# Nanobody designs against Aurantimonas UPF0235 protein MJ956_15760

The site on the Aurantimonas UPF0235 protein MJ956_15760 posed a mixed chemical problem. Greasy helical side chains lay beside lysine, arginine and exposed backbone, so a binder had to cover the nonpolar surface without stranding the polar groups. Every structure and binding outcome here was computed, with nothing measured.

Target sequence: MTEPRFWRVVDEAVLVEARLTPKSSLDGPEAGADGHLHLRARVRAAPEDGKANKALTAMLAKALGVPKSSVAVAAGHTSREKTLRIEGDPERIATVLSVLNSNCGCRF

Starting nanobody sequence: EVQLVESGGGLVQTGDSLRLSCAASGSVSSNMIWAWFRQAPGKQRELVARVLDSGNTGYADFAKVRFTISRDTAKQTVYLQMSSLRPEDTAVYYCAVLTVRREYWGQGTQVTVSS

Structure prediction before any mutation:
Amino acid sequence: MTEPRFWRVVDEAVLVEARLTPKSSLDGPEAGADGHLHLRARVRAAPEDGKANKALTAMLAKALGVPKSSVAVAAGHTSREKTLRIEGDPERIATVLSVLNSNCGCRF
Amino acid sequence: EVQLVESGGGLVQTGDSLRLSCAASGSVSSNMIWAWFRQAPGKQRELVARVLDSGNTGYADFAKVRFTISRDTAKQTVYLQMSSLRPEDTAVYYCAVLTVRREYWGQGTQVTVSS
Repeated sequence: MTEPRFWRVVDEAVLVEARLTPKSSLDGPEAGADGHLHLRARVRAAPEDGKANKALTAMLAKALGVPKSSVAVAAGHTSREKTLRIEGDPERIATVLSVLNSNCGCRF
Repeated sequence: EVQLVESGGGLVQTGDSLRLSCAASGSVSSNMIWAWFRQAPGKQRELVARVLDSGNTGYADFAKVRFTISRDTAKQTVYLQMSSLRPEDTAVYYCAVLTVRREYWGQGTQVTVSS
């Protein structure tokens, strides 16, 4: 059985499910009340604030080593739970995200 | 240019403990993923553990109980404390710092566990 994931590959991008909490750091995956996995991202701004979206996209871009312009909020712009879209090589993006998931037999 | 240097490997007996260290030279960005991988003879390299700048850790299933990853952010160093070692833990252990666009790997340190 495949391990649960906080991300999925679409066309030429990767969608990442993220949840905002206070503070300023990127954490690993966690399960919500409904059992769905999210990548925990701690930001200082309120979730409905555009500053939170900008901070989240910048933080993820920096952590993954991709351009800021390649990361955008795709859904949940005012929600604590957001979907991020990452443009780029899906295989390479998925490999790094799998290391965050910590249950992969990641090949490098 | 970033270079990673592992140390702390060696020959030990079943049940022993070892602490691996990995120090980075050069400037490493914040919010990168620090990880330990291992590769046994004839097998593919596999994740052992990873740690984020936040201190959040993750482990492969085989490592969850017996291994602990930690880091010293001031020294740009990551550690792997291995306890209750078994012959199947015999492998070259690699330190890595990972991003989508760049991968930094150490040369590896051998861990050999005799019965």

Residues are numbered sequentially along each chain, not by an antibody scheme. A script chose the edits, all in the binder. Each design was built on and compared with the template, meaning the best design so far, initially the starting nanobody.

Design 1. G58D replaced a CDR2 glycine that only grazed target Ser102. With G58D in place, predicted binding fell sharply. No reliable pose emerged. Glycine may have left room at a close approach that could not take a charged side chain.

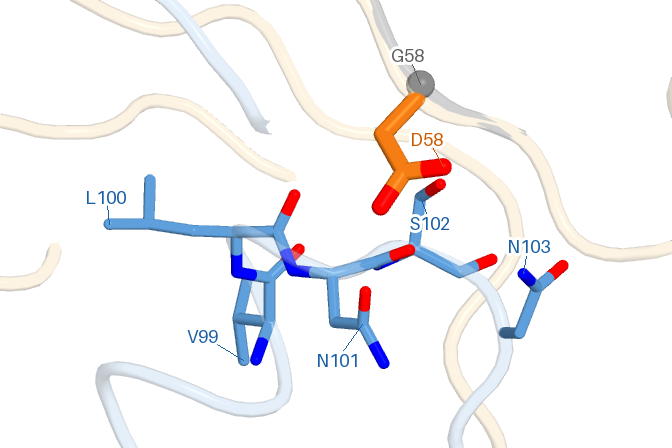
G58D overlaid on the template's pose near target Leu100 and Ser102, with the old residue in gray, the new side chain in orange and target residues in blue. Only one of the repeated predictions is pictured each time, with dashes for its possible hydrogen bonds; some don't hold up in repeat predictions, and the text doesn't count them.

Design 2. N31K changed a CDR1 asparagine that rested against target Ala63. Versus the template, the N31K variant was predicted to be much the weaker binder. It could not be placed with confidence. A long, positive side chain may have been unwelcome so near target Lys62.

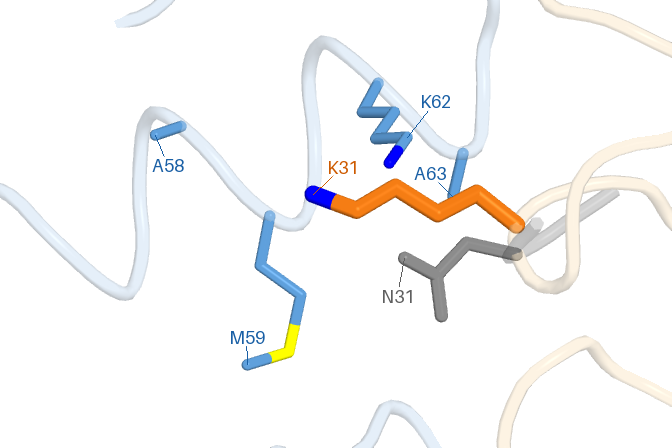
N31K overlaid on the template's pose, beside target Lys62 and Ala63.

Design 3. T99P altered a CDR3 threonine that packed against target Leu64 and Gly65. Carrying T99P, the modelled complex appeared less stable than the template's, and its geometry was uncertain. Proline restricts the backbone, which may have disturbed the hydrogen bonds made by the next binder residue, Val100.

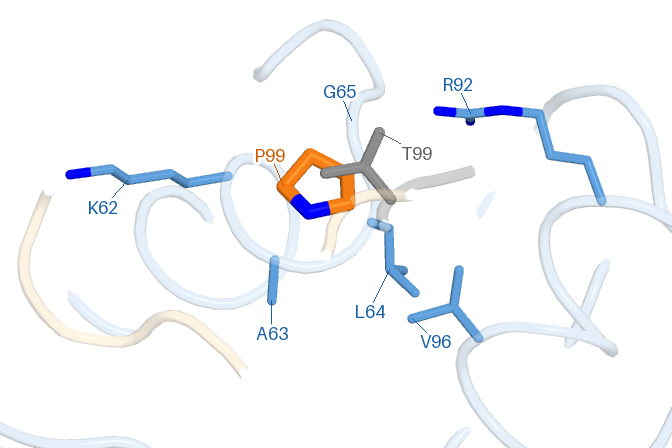
T99P with target Leu64, Gly65 and Arg92.

Design 4. V100W replaced the CDR3 valine nestled among target Leu64, Val66, Arg92, Ile93 and Val96. Its backbone also hydrogen-bonded to the Leu64 backbone and to Arg92. Here V100W greatly lowered predicted binding, leaving no credible pose. Tryptophan was probably too large for the hollow that valine occupied.

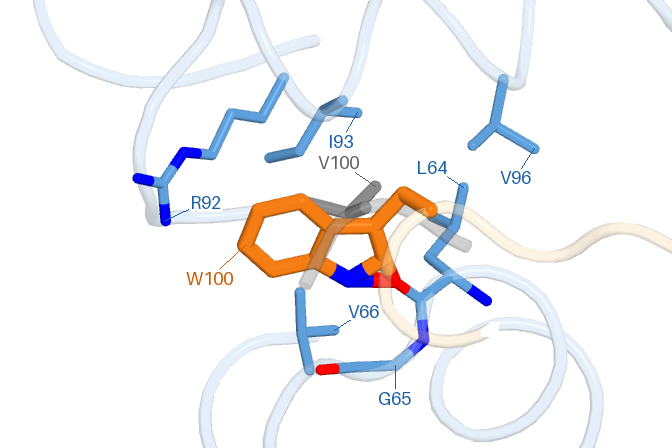
V100W among target Leu64, Val66, Arg92, Ile93 and Val96.

Design 5. I33V shortened a CDR1 isoleucine that lay against target Leu100. I33V yielded a binder expected to grip the target less firmly than the template. The prediction did not settle on a pose. Valine kept the nonpolar character but may have lacked the reach to meet the target helix.

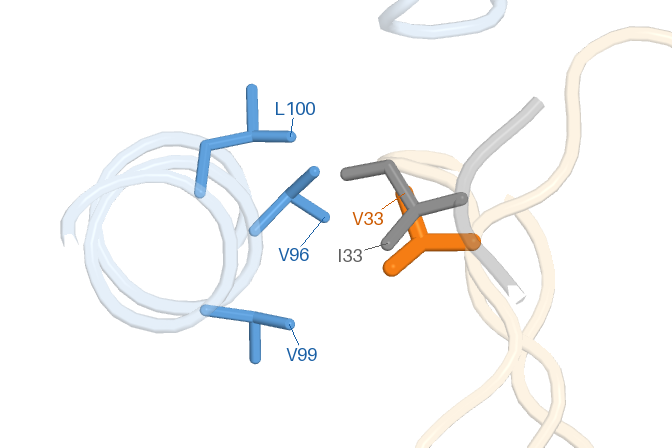
I33V with target Val96, Val99 and Leu100.

Design 6. R50K/L52D changed two CDR2 residues. Binder Arg50 had packed against target Val99 and Leu100 and hydrogen-bonded to their backbone, while binder Leu52 touched target Asp27 and Leu100. With R50K/L52D in place, predicted binding fell steeply, and no dependable pose remained. Lysine lacks arginine's broad, flat end, and the new aspartate may have been repelled by target Asp27, but the effects could not be separated.

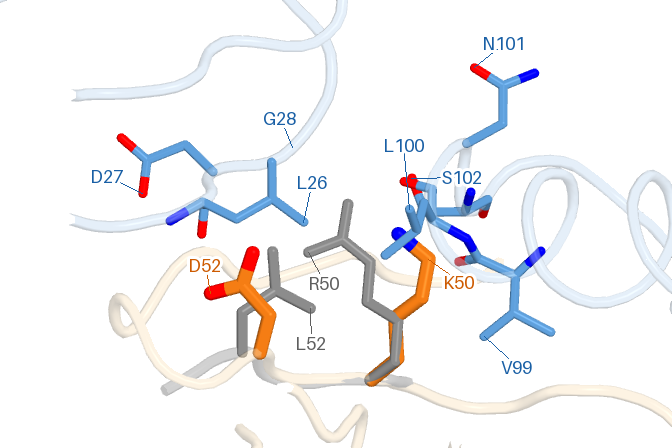
R50K/L52D overlaid on the template's pose, near target Asp27, Val99 and Leu100.

Design 7. R50Y put an aromatic ring in place of the same arginine, which lay over target Val99 and Leu100. Versus the template, the R50Y variant was predicted to be about an equally good binder, and the template was kept. In a different pose, Tyr50 still packed against both residues but hydrogen-bonded to the backbone of target Ala63. A flat side chain with a hydrogen-bond donor apparently sufficed, even without charge.

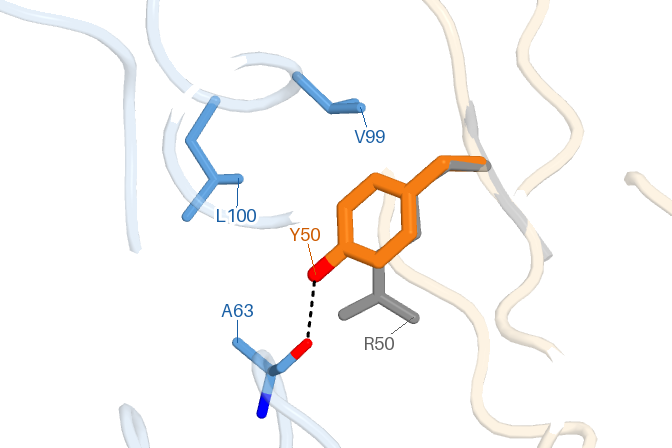
R50Y with target Ala63, Val99 and Leu100, the old binder overlaid on the new pose.

Design 8. S54D replaced a CDR2 serine that hydrogen-bonded to target Asp27 and the backbone of target Leu26. Carrying S54D, the modelled complex appeared far less stable than the template's. No trustworthy pose was found. The edit removed a hydroxyl donor and probably set one negative charge against another.

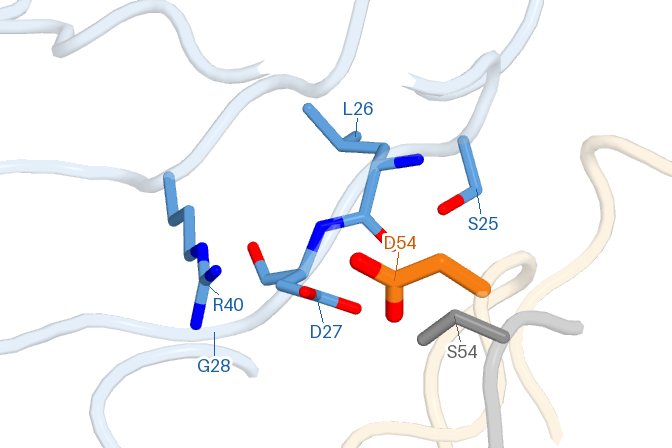
S54D overlaid on the template's pose, near target Leu26 and Asp27.

Design 9. N56S/E103R combined edits in CDR2 and CDR3. Binder Asn56 had touched target Asp27 and hydrogen-bonded to the backbone of target Gly28, while binder Glu103 leaned on target Phe108. Here N56S/E103R lowered predicted binding substantially, and the pose became uncertain. Serine may have been too short, or the charge reversal may have suited this arginine-bearing surface poorly; neither edit was tested alone.

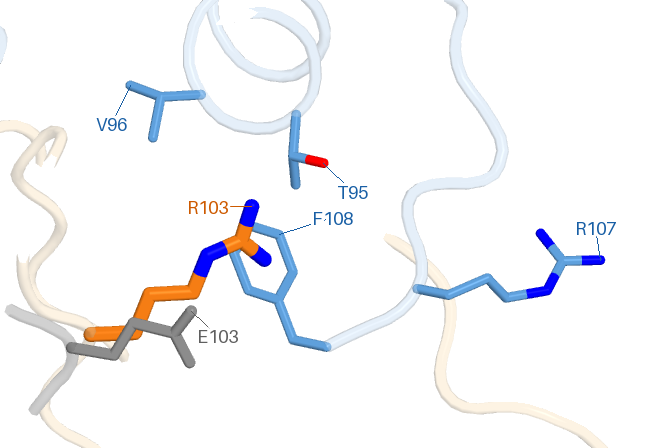
E103R overlaid on the template's pose, near target Val96, Arg107 and Phe108.

Design 10. L52R put a positive charge in place of the CDR2 leucine that touched target Asp27 and Leu100. L52R yielded a binder expected to grip about as firmly as the template, and it was not retained. The pose shifted, with Arg52 hydrogen-bonding to the backbone of target Leu26 and binder Arg101 to that of target Gly65. Binder Ser30, Asn31 and Phe37 lost their respective contacts with target Lys62, Ala63 and Phe108, so gains and losses may have cancelled.

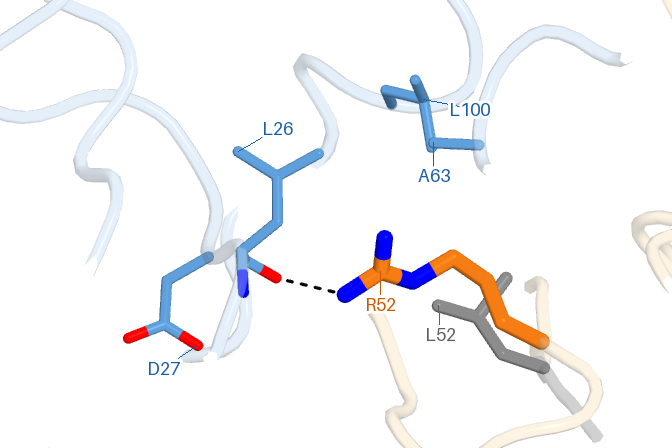
L52R with target Leu26, Asp27 and Leu100, the old binder overlaid on the new pose.

Design 11. R102A trimmed a CDR3 arginine that had no steady contact with the target. With R102A in place, predicted binding rose, and this design became the template. Ala102 merely brushed target Arg92, while binder Ser30, Asn31 and Leu52 lost their respective contacts with target Lys62, Ala63 and Asp27. These contacts did not explain the gain, though removing a positive charge near target Arg92 may have eased repulsion.

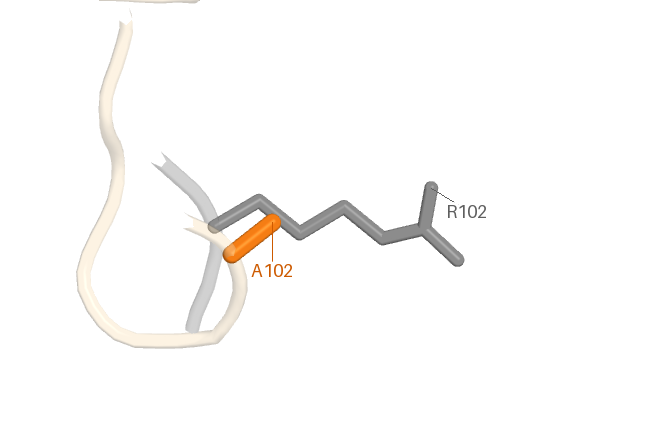
R102A, with no target residue close enough to be drawn.

Design 12. R101Q neutralized a CDR3 arginine that now packed against target Pro67. Versus the template, the R101Q variant was probably an equally good binder by prediction, and the template stayed. Gln101 made only glancing contact with target Gly65 and Pro67, suggesting that the arginine's charge and packing contributed little.

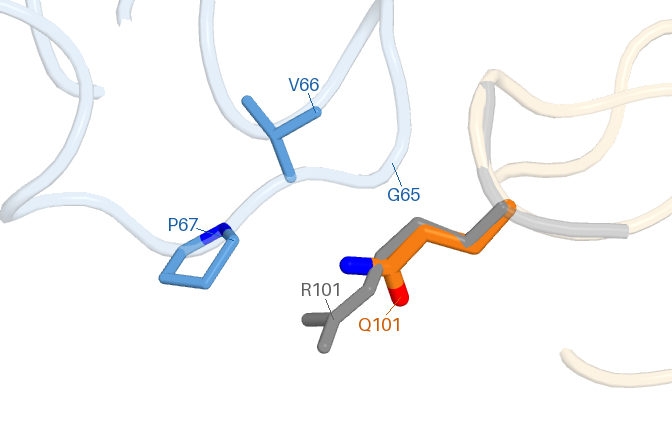
R101Q beside target Gly65, Val66 and Pro67.

Design 13. V100I/E103K changed two CDR3 residues. Binder Val100 still sat in the hollow around target Leu64, Val66 and Ile93, and binder Glu103 now formed a salt bridge with target Arg92. Carrying V100I/E103K, the modelled complex appeared much less stable than the template's, with no convincing pose. Lysine would have turned that attraction into repulsion, and isoleucine may have crowded the hollow, so either could have been responsible.

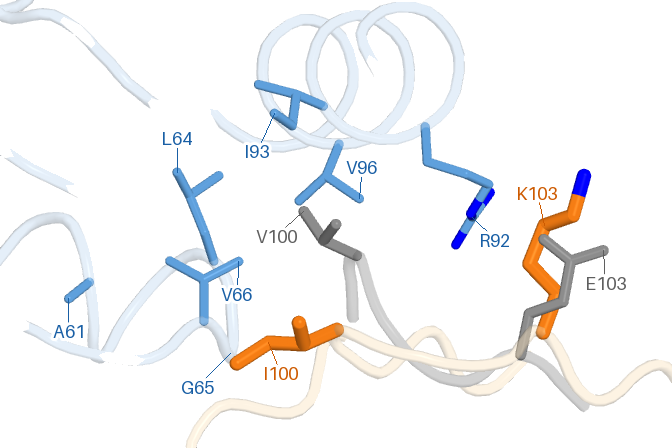
V100I/E103K overlaid on the template's pose, near target Leu64, Val66, Arg92 and Ile93.

Design 14. G58Y/Y59T edited adjacent CDR2 residues. Binder Gly58 had lightly touched target Ser102, and the backbone of binder Tyr59 had hydrogen-bonded to that serine. Here G58Y/Y59T lowered predicted binding severely, and the binder could not be placed reliably. Together with G58D, this suggested little room at position 58, although losing the Tyr59 ring may also have mattered.

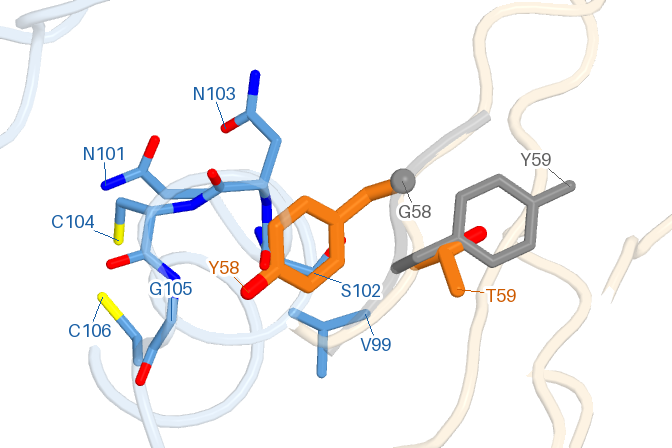
G58Y/Y59T overlaid on the template's pose, near target Val99, Ser102 and Asn103.

Design 15. N31G/L52R replaced the CDR1 asparagine, now just skimming target Lys62, and the CDR2 leucine that packed against target Leu100. N31G/L52R yielded a binder expected to grip far less firmly than the template. Its pose was unresolved. L52R alone had been neutral, which cast suspicion on glycine loosening CDR1, but that earlier test used a different template.

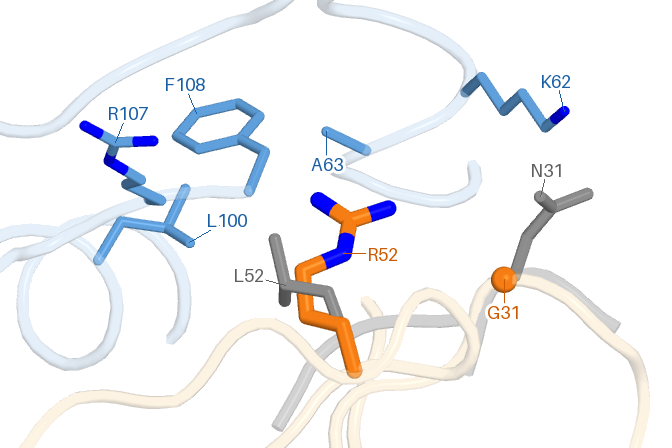
N31G/L52R with target Lys62, Ala63 and Leu100.

Design 16. S29P/T99N paired edits in CDR1 and CDR3. Binder Ser29 had no lasting target contact, while binder Thr99 packed against target Gly65 and hydrogen-bonded through its backbone to target Arg92. With S29P/T99N in place, predicted binding rose, and both edits entered the template. Binder Pro29 stayed clear of the target, Asn99 kept the threonine's contacts, and binder Val100 stopped packing against target Arg92. The contacts offered no explanation; either edit might have favored a suitable loop shape.

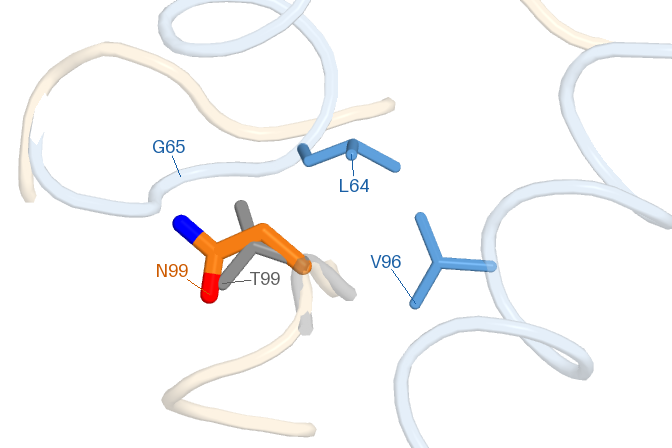
T99N with target Leu64, Gly65 and Val96.

Design 17. N31W enlarged the CDR1 asparagine, which in this template packed against target Lys62. Versus the template, the N31W variant was predicted to be the weaker binder. Yet Trp31 kept that packing and added a hydrogen bond to the Lys62 backbone. Binder Leu52 also regained contact with target Asp27, and binder Ser54 hydrogen-bonded to target Leu26 and Asp27. The added contacts left the decline unexplained, although every design replacing Asn31 had fared worse.

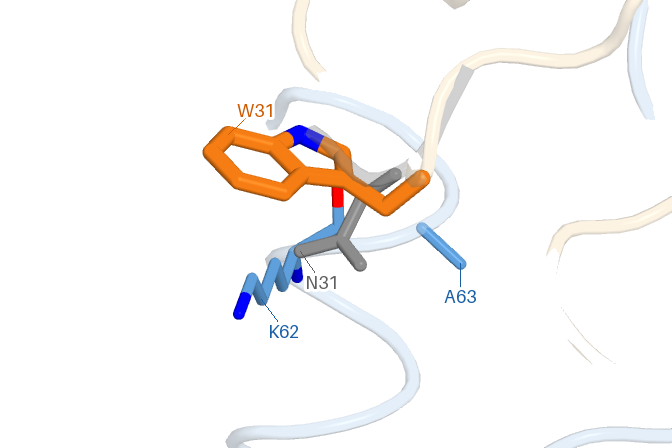
N31W with target Lys62 and Ala63, the old binder overlaid on the new pose.

Design 18. R101K replaced the CDR3 arginine, which now lay against target Gly65 and hydrogen-bonded to its backbone. Carrying R101K, the modelled complex appeared about as stable as the template's, and the edit was not kept. Lys101 made only faint contact with target Gly65. As with R101Q, this suggested a tolerant position at the rim of the interface.

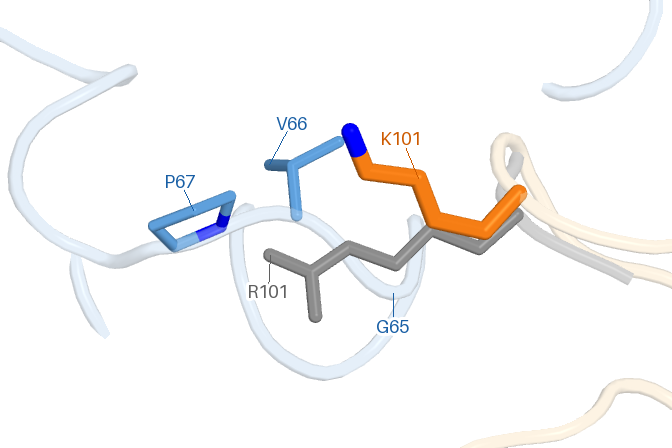
R101K beside target Gly65, Val66 and Pro67.

Design 19. I33M exchanged the branched CDR1 isoleucine, then packed against target Val99 and Leu100, for a longer, unbranched side chain. Here I33M raised predicted binding and was carried forward. Met33 kept both contacts and extended to target Val96. Binder Arg45 gained packing against target Phe108, binder Leu52 met target Pro29, and binder Asn56 hydrogen-bonded to that proline's backbone. Given the decline with valine, nonpolar reach was the likely advantage.

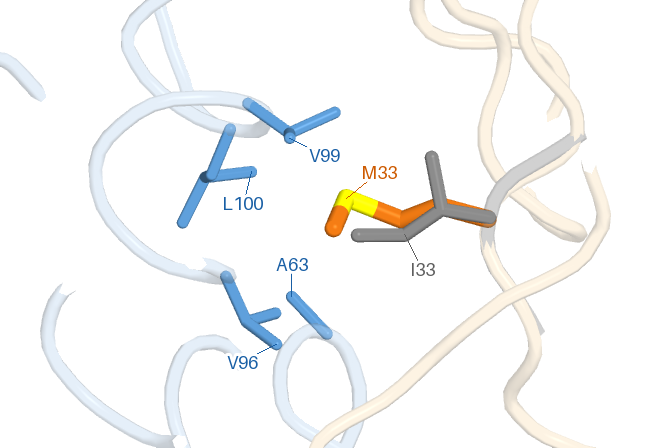
I33M with target Val96, Val99 and Leu100.

The best design overall was design 19, carrying S29P/I33M/T99N/R102A. It was predicted to bind far better than the starting nanobody, with moderate confidence in the modelled interface.

Final nanobody sequence: EVQLVESGGGLVQTGDSLRLSCAASGSVPSNMMWAWFRQAPGKQRELVARVLDSGNTGYADFAKVRFTISRDTAKQTVYLQMSSLRPEDTAVYYCAVLNVRAEYWGQGTQVTVSS

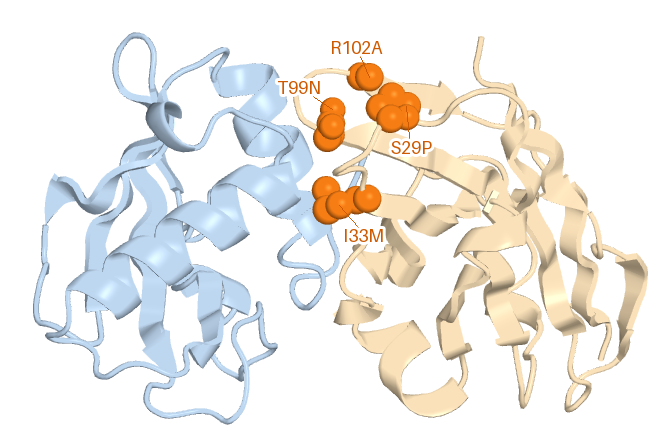
The whole final complex, with the target in pale blue, the binder in pale orange and side chains that differ from the start as orange spheres.

The predictions favored an interface built around two nonpolar contacts. Binder position 100 suited a compact valine, seated among target Leu64, Val66, Ile93 and Val96 with its backbone hydrogen bonds intact. Binder position 33 suited a long, flexible methionine spanning target Val96, Val99 and Leu100. Beside it, binder position 50 accepted a broad, flat hydrogen-bond donor, either arginine or, in another pose, tyrosine. Binder Leu47 and Leu52 extended this packing, and binder Phe37 and Arg45 covered target Phe108.

Around that core, the predictions favored an acidic binder residue at 103 to pair with target Arg92, alanine over arginine at 102, asparagine at 31 and glycine at 58. Binder Asn56 supplied a hydrogen bond to the target backbone, and Pro29 and Asn99 in the binder were supported only as a pair. Binder position 101 tolerated arginine, lysine or glutamine.

The predictions argued against bulk at binder position 100, a shorter side chain at 33, proline at 99 and negative charge at 54 or 58. Negative charge at 52 and positive charge at 103 also looked unfavorable, though each was seen only alongside another edit.